# A nanobody against a DUF736 family protein

A tyrosine on one strand of the target, a DUF736 family protein, marked the binding site, with hydrophobic residues and acidic side chains nearby. The starting nanobody met this surface through its three complementarity-determining regions (CDRs) and part of its framework. All structures and outcomes here were computed, and none was checked by experiment.

Target sequence: MATTIATLTQKTDGILEGVFATIRVNAPIAIIPNASKSSEEAPDYRVIHRKTGFEIGAGWNRIARQTGEEYLSVKLEAPEIGVIFGNLAPAPGGDPSKKVILWNNPD

Starting nanobody: EVQLVESGGGLVQAGESLRLSCAASGSLSNVDSAGWYRQPPGKQREGVAAIMLFNRTKYAESVKGRFAISKANAKNTVYLQMNSLRPEDTAVYYCKVRYGSAVYWGQGTQVTVSS

This is the structural model for those sequences.
């Protein structure tokens, strides 16, 4: 079962804005392109706390080796939340601008 | 609903180039991803190249440096420039576009590379 930890809307300029929400943390966030990407391994995008500008995560466009399917991985890391892995995915409901981050539970 | 039509395939000799086009019946400016897949004879379909979030490109290792994907939003078209073609690039090439959870495929175009 996948747990939603963020809900976002993709704006017309391509930037995603929304809210990261768990039982302890409710934070306004944005996902923006990584303008300083200089290698294949460097993140494709960054996750920013909108009110402070603090970077709380990074993400990668990926293609699954076994299936060839595209997916978007996210790593979130901040003192308040520790390290959380997730995937950026379409939200239920058919609106292509609506996205969610699904918690990738290691167990 | 979006229809995708591939063109530009054909028979070429090794070392030559081809440019594939994928014309979409809808806007490509708001896609989640756009890409090219291929099915070699007797093998499973495999990913070749994709444009994903923030227009970042990804390539299969076997084509990196030789193929280039691009998207012309004004023409609703995705391209695959294929340089330095090899016989192992022989396949039916398919265009794929994703809008949220909706995935659309083209019917494919044959590329044959003779030695």
């Amino acid at each position: 079962m996948a747990t939603t930890i963020a809900t976002l809307t993709q704006k017309t300029d391509g930037i995603l804005e929304g809210v990261f929400a768990t039982i302890r943390v409710n934070a306004p966030i944005a996902i923006i392109p990584n303008a300083s990407k200089s290698s294949e391994e460097a993140p494709d995008y960054r996750v920013i706390h909108r009110k402070t500008g603090f970077e709380i995560g990074a993400g990668w466009n990926r293609i699954a080796r076994q299936t060839g399917e595209e997916y978007l991985s996210v790593k979130l890391e901040a003192p308040e939340i520790g390290v959380i892995f997730g995937n950026l995915a379409p939200a239920p409901g058919g609106d292509p601008s609506k996205k969610v981050i699904l918690w990738n539970n290691p167990d | 609903e979006v229809q995708l039509v591939e063109s530009g395939g054909g028979l070429v000799q090794a070392g030559e180039s081809l440019r594939l086009s994928c014309a979409a019946s809808g806007s490509l400016s708001n896609v989640d991803s756009a890409g090219w897949y291929r099915q070699p004879p007797g093998k499973q379909r495999e990913g070749v190249a994709a444009i994903m979030l923030f227009n970042r490109t990804k390539y299969a290792e076997s084509v990196k440096g030789r193929f280039a994907i691009s998207k012309a939003n004004a023409k609703n078209t995705v391209y695959l420039q294929m340089n330095s073609l090899r016989p192992e690039d022989t396949a039916v090439y398919y265009c794929k576009v994703r809008y949220g959870s909706a995935v659309y495929w083209g019917q494919g175009t044959q590329v044959t590379v003779s030695s």

Numbering is sequential along each chain and follows no antibody scheme. Each variant was compared with the parent sequence, meaning the best design at that point.

## CDR2 and the charged contacts

Taken alone, the Met52Thr variant was predicted to bind far less tightly than the parent sequence. The binder's Met52 had rested against target Asn61, Arg62 and Glu70, whereas the variant could not be placed reliably. Short, branched threonine probably lacked the reach of methionine.

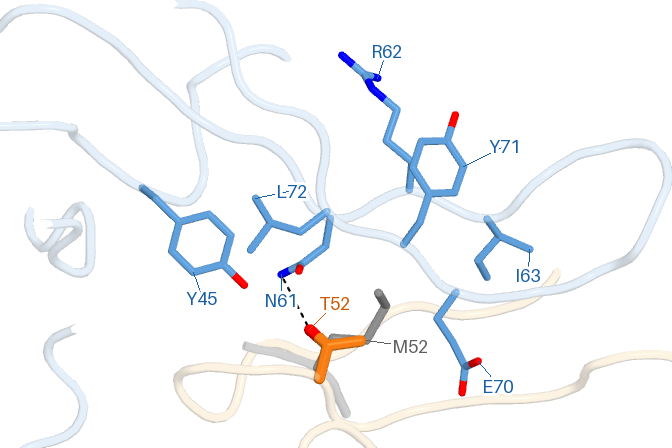
Met52Thr near target Asn61, Arg62 and Glu70, with the old side chain gray, the new one orange and target residues blue. These views use one predicted model apiece and draw its polar contacts as dashes; only those that persist from model to model count as bonds in the text.

For Leu53Ile in CDR2, the prediction was much worse binding. Leu53 had touched target Tyr45 and Leu72, and its backbone had hydrogen-bonded to target Asn61. The isomer gave no dependable complex, suggesting that shape mattered as well as hydrophobicity.

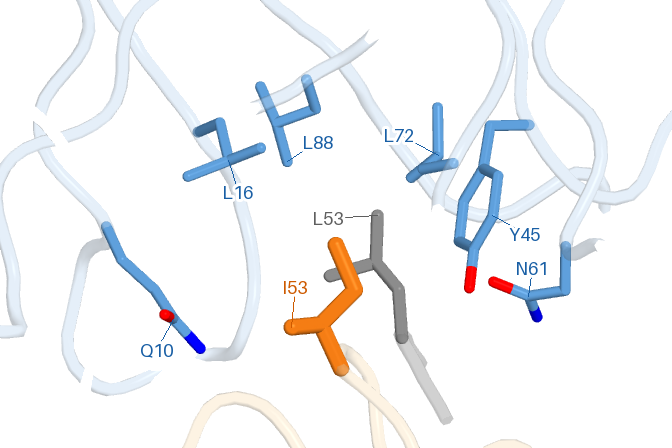
Leu53Ile with target Tyr45, Asn61 and Leu72.

Following Asp32Thr in CDR1, with Arg98Gln and Ser101Gly in CDR3, modelled binding was severely impaired. Asp32 had formed a salt bridge with target Lys99, Arg98 had paired with target Glu69 and Glu70, and Ser101 had grazed target Pro90. The variant's position was uncertain. Lost charge pairing was a plausible cause, although the edits were not separated.

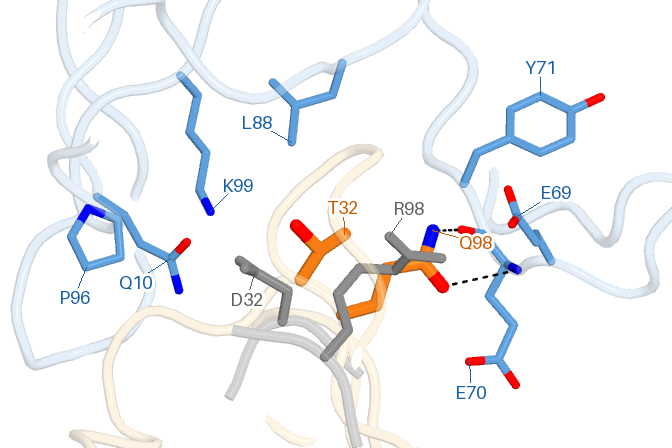
Arg98Gln and Asp32Thr with target Glu69, Glu70 and Lys99.

## The CDR3 tip and the CDR2 loop

Predicted binding under Gly100Leu was impaired. Gly100, in CDR3, had only brushed target Pro90 and Pro96, while leucine lay against target Gly94 and Pro96. The closer contact brought no benefit, perhaps because the loop needed the flexibility of glycine.

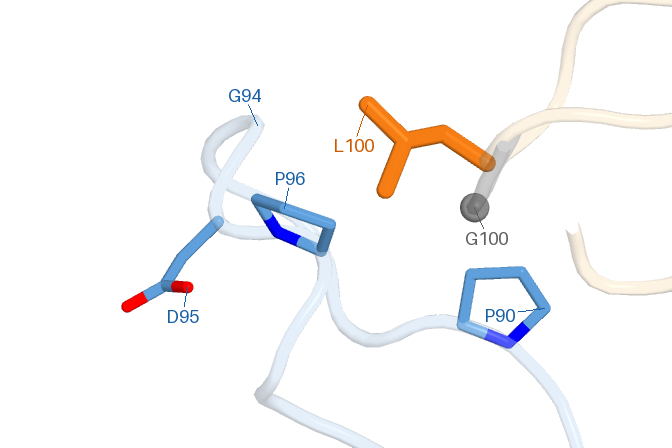
Gly100Leu with target Pro90, Gly94 and Pro96.

There was reason to expect that Leu53Val made binding far weaker. No trustworthy arrangement emerged to replace the contacts of leucine with target Tyr45 and Leu72. Valine, like isoleucine, branches next to the backbone, a shape that may have fitted poorly here.

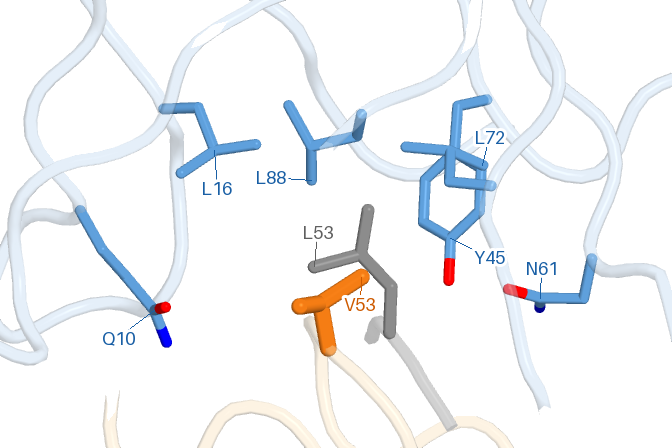
Leu53Val with target Tyr45, Asn61 and Leu72.

The computed call for Met52Glu, Arg56Leu and Gly100Val together was a large loss, with no reliable complex. The edits put an acid near target Glu70 and added bulk near target Pro90 and Pro96. They also removed the CDR2 arginine that had hydrogen-bonded to the backbone of target Asn34 and touched Lys37 and Asp44. Any of these could have contributed.

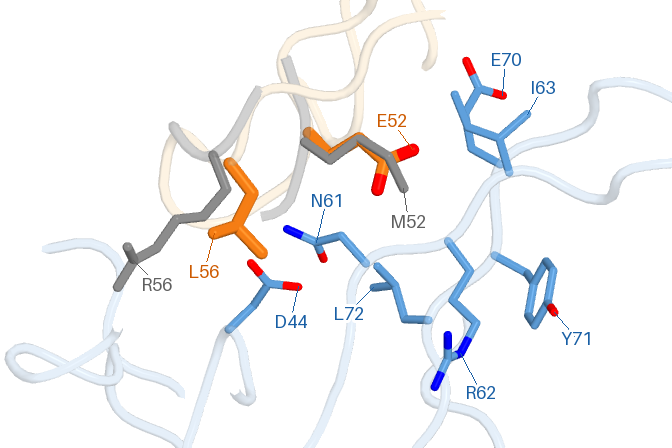
Arg56Leu and Met52Glu, laid onto the earlier design's pose, with target Asp44, Asn61, Arg62 and Glu70.

On its own, Gly100Phe was predicted to bind much less tightly than the parent sequence. The light contact with target Pro90 and Pro96 gave way to an unresolved binding mode, consistent with poor tolerance of a side chain here.

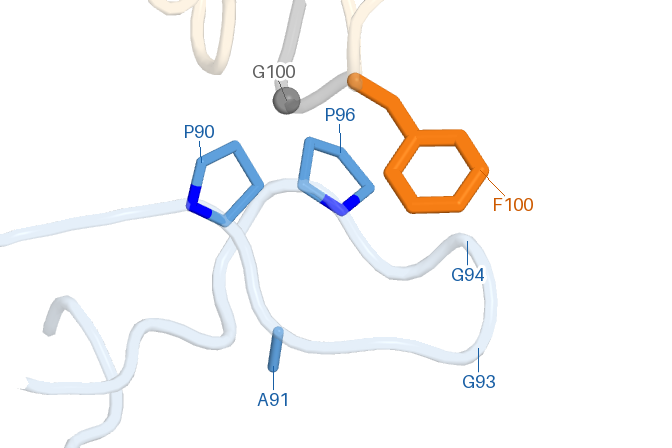
Gly100Phe with target Pro90, Gly94 and Pro96.

For Phe54Met in CDR2, the likely result was better binding. Methionine kept the contacts of phenylalanine with target Ile15, Leu16, Ile31, Ile32, Pro33 and Tyr45, and added Gly14. The backbone hydrogen bond of binder Leu53 moved from target Asn61 to Tyr45, and its side chain left Leu72. Binder Arg56 exchanged target Lys37 for Tyr45, and binder Asn30 reached target Gln10. The flexible side chain may have let the loop settle better into this hydrophobic patch. This variant became the parent sequence.

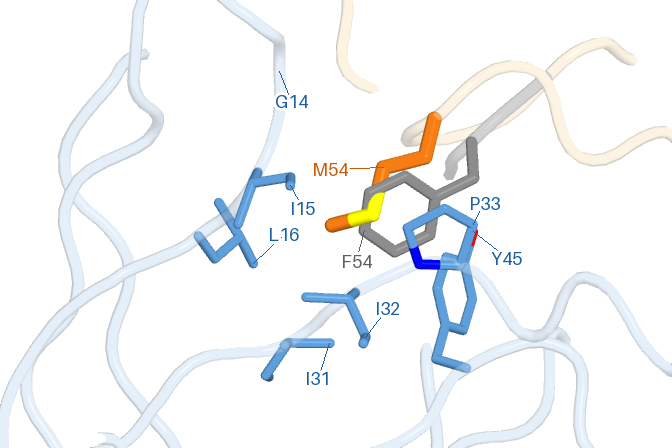
Phe54Met with target Gly14, Ile15, Leu16, Ile31, Pro33 and Tyr45.

Following Gly100Arg, the complex showed greatly impaired binding in the prediction. Arginine touched target Gly94 and Pro96 and hydrogen-bonded to the Gly94 backbone. Binder Arg98, however, lost its salt bridge to target Glu70, and binder Ser101 and Asn30 left target Pro90 and Gln10. Replacing glycine apparently disturbed the neighboring contacts.

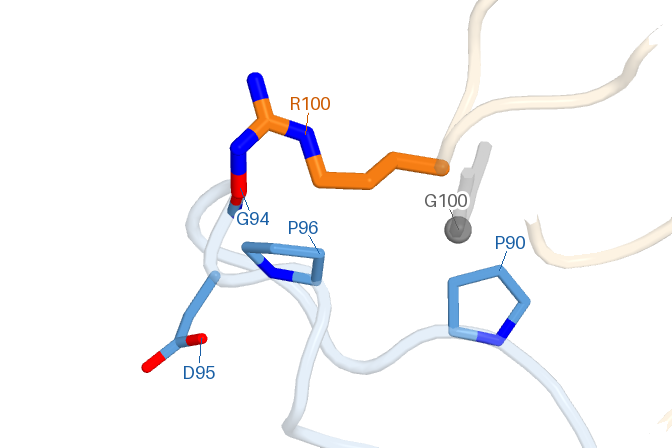
Gly100Arg with target Pro90, Gly94 and Pro96.

## The surface around target Tyr45

Modelled binding under Leu53Phe was roughly preserved. Leucine had by then touched only target Tyr45. Phenylalanine kept that contact and the backbone hydrogen bond, and also reached target Gln10, Leu16, Leu72, Leu88 and Lys99. The contacts did not explain why broader coverage gave no clear gain, and the parent sequence stayed unchanged.

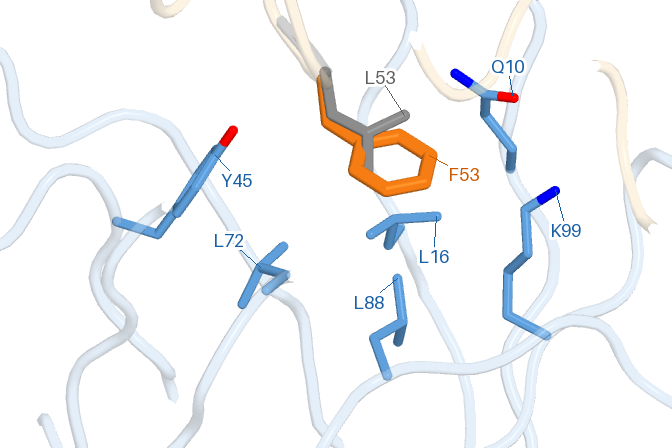
Leu53Phe with target Gln10, Leu16, Tyr45, Leu72, Leu88 and Lys99.

Leu53Phe combined with Asn55Asp and Ser101Thr was expected to make binding stronger. Phe53 covered the same surface as before. Position 55 in CDR2 had no persistent target contact with either side chain, and Thr101 touched target Pro90 as serine had. Because Leu53Phe alone had been neutral, the gain presumably involved one or both added edits, but the contacts did not show how. All three were carried forward.

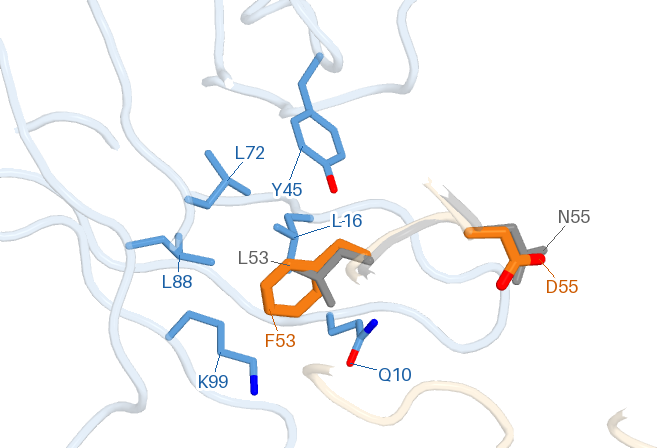
Leu53Phe and Asn55Asp, with target Gln10, Leu16, Tyr45, Leu72, Leu88 and Lys99.

The predicted call for Arg56Ser, Tyr99Trp and Gly100Lys was a large loss, and the variant could not be positioned with confidence. Arg56 had lain along target Pro33, Asp44 and Tyr45, hydrogen-bonding to the backbones of Asn34 and Asp44. Serine was probably too short for that role. The other edits enlarged CDR3 beside target Pro96, so the cause could not be isolated.

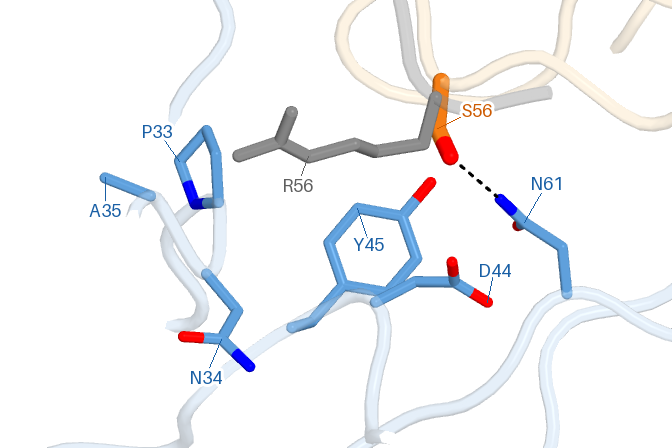
Arg56Ser with target Pro33, Asn34, Asp44 and Tyr45.

## The proline-bearing loop and the target strands

Applied alone to the current parent sequence, Gly100Leu was predicted to bind far less tightly. Glycine had skimmed target Pro90, Pro96 and Lys99, and this time leucine yielded no credible complex. The preference for glycine thus seemed to have outlasted the other edits.

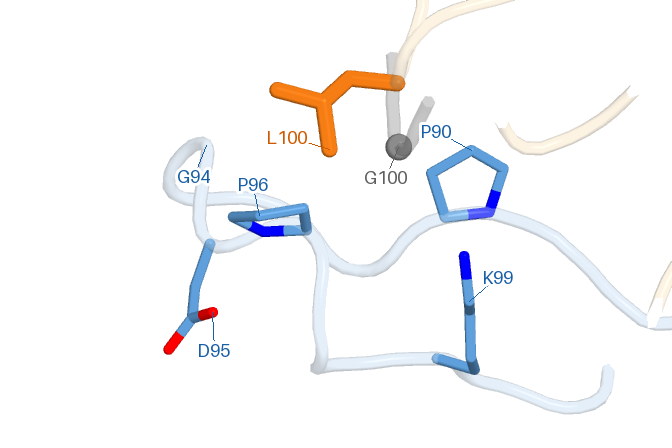
Gly100Leu with target Pro90, Gly94, Pro96 and Lys99.

For Phe53Ser in CDR2, much worse binding was likely. The ring had spanned target Leu16, Tyr45, Leu72 and Leu88, and without it the binding mode was undetermined. Small, polar serine presumably left that hydrophobic surface unfilled.

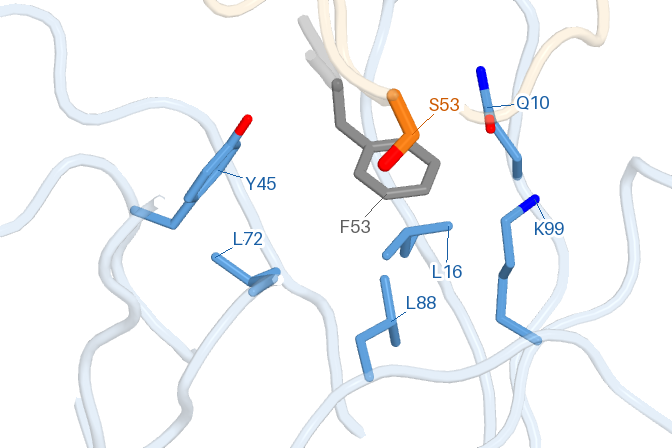
Phe53Ser with target Leu16, Tyr45, Leu72 and Leu88.

Following Tyr99Asp in CDR3, computed binding was essentially unchanged. Aspartate touched target Pro96 as tyrosine had, and binder Asn30 gained a backbone hydrogen bond to target Gln10. The aromatic ring appeared dispensable, but the edit was not kept.

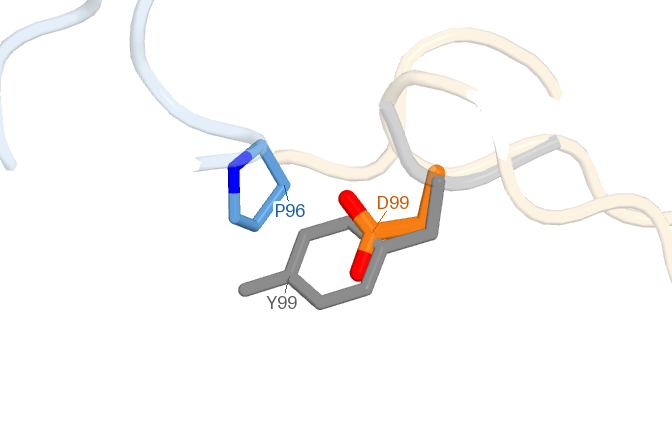
Tyr99Asp with target Pro96.

Predicted binding under Lys58Ala in CDR2 was improved. Alanine gave up a salt bridge to target Glu40, kept contact with Asn61 and Ile63, and added Arg62. Backbone hydrogen bonds appeared from binder Gly47 to target Gly68 and from binder Arg56 to target Asn61, while binder Arg98 lost its pairing with target Glu69. The smaller side chain may have allowed the chains to approach more closely. The edit was kept.

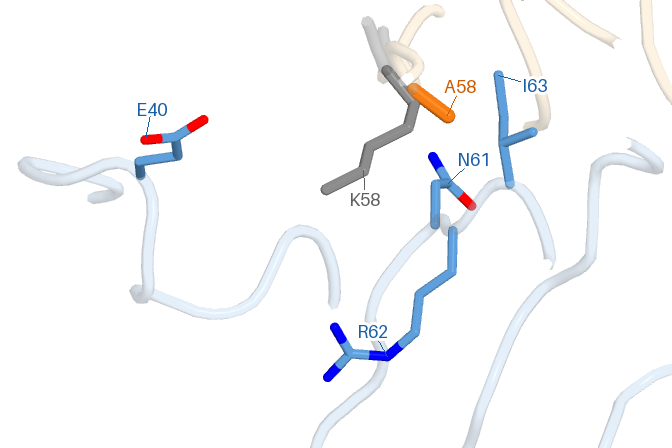
Lys58Ala with target Glu40, Asn61, Arg62 and Ile63.

## The complete interface

The best design carried Leu53Phe, Phe54Met, Asn55Asp, Lys58Ala and Ser101Thr. It was predicted to bind far better than the starting nanobody, through a confidently modelled interface.

Final nanobody: EVQLVESGGGLVQAGESLRLSCAASGSLSNVDSAGWYRQPPGKQREGVAAIMFMDRTAYAESVKGRFAISKANAKNTVYLQMNSLRPEDTAVYYCKVRYGTAVYWGQGTQVTVSS

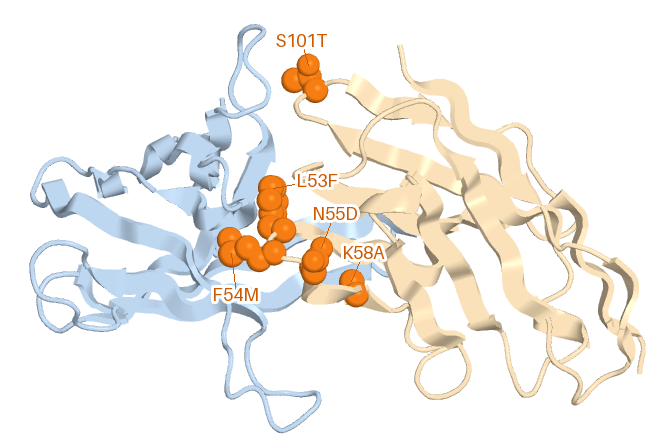
The final complex, with the target pale blue, the binder pale orange and side chains that differ from the start as orange spheres.

The predictions favored an interface built on CDR2. They preferred methionine to threonine at binder position 52, leucine or phenylalanine at 53 against target Tyr45, and flexible methionine at 54 on the patch around target Leu16 and Ile31. Small alanine suited position 58, beside target Asn61 to Ile63.

The final model also retained binder Arg56 along target Asp44, binder Asp32 opposite target Lys99, and binder Lys96 and Arg98 opposite target Glu70, although none was edited alone. Binder position 99 accepted tyrosine or aspartate. The predictions argued against isoleucine, valine or serine at 53, and against every tested replacement of Gly100, even those that made new contacts.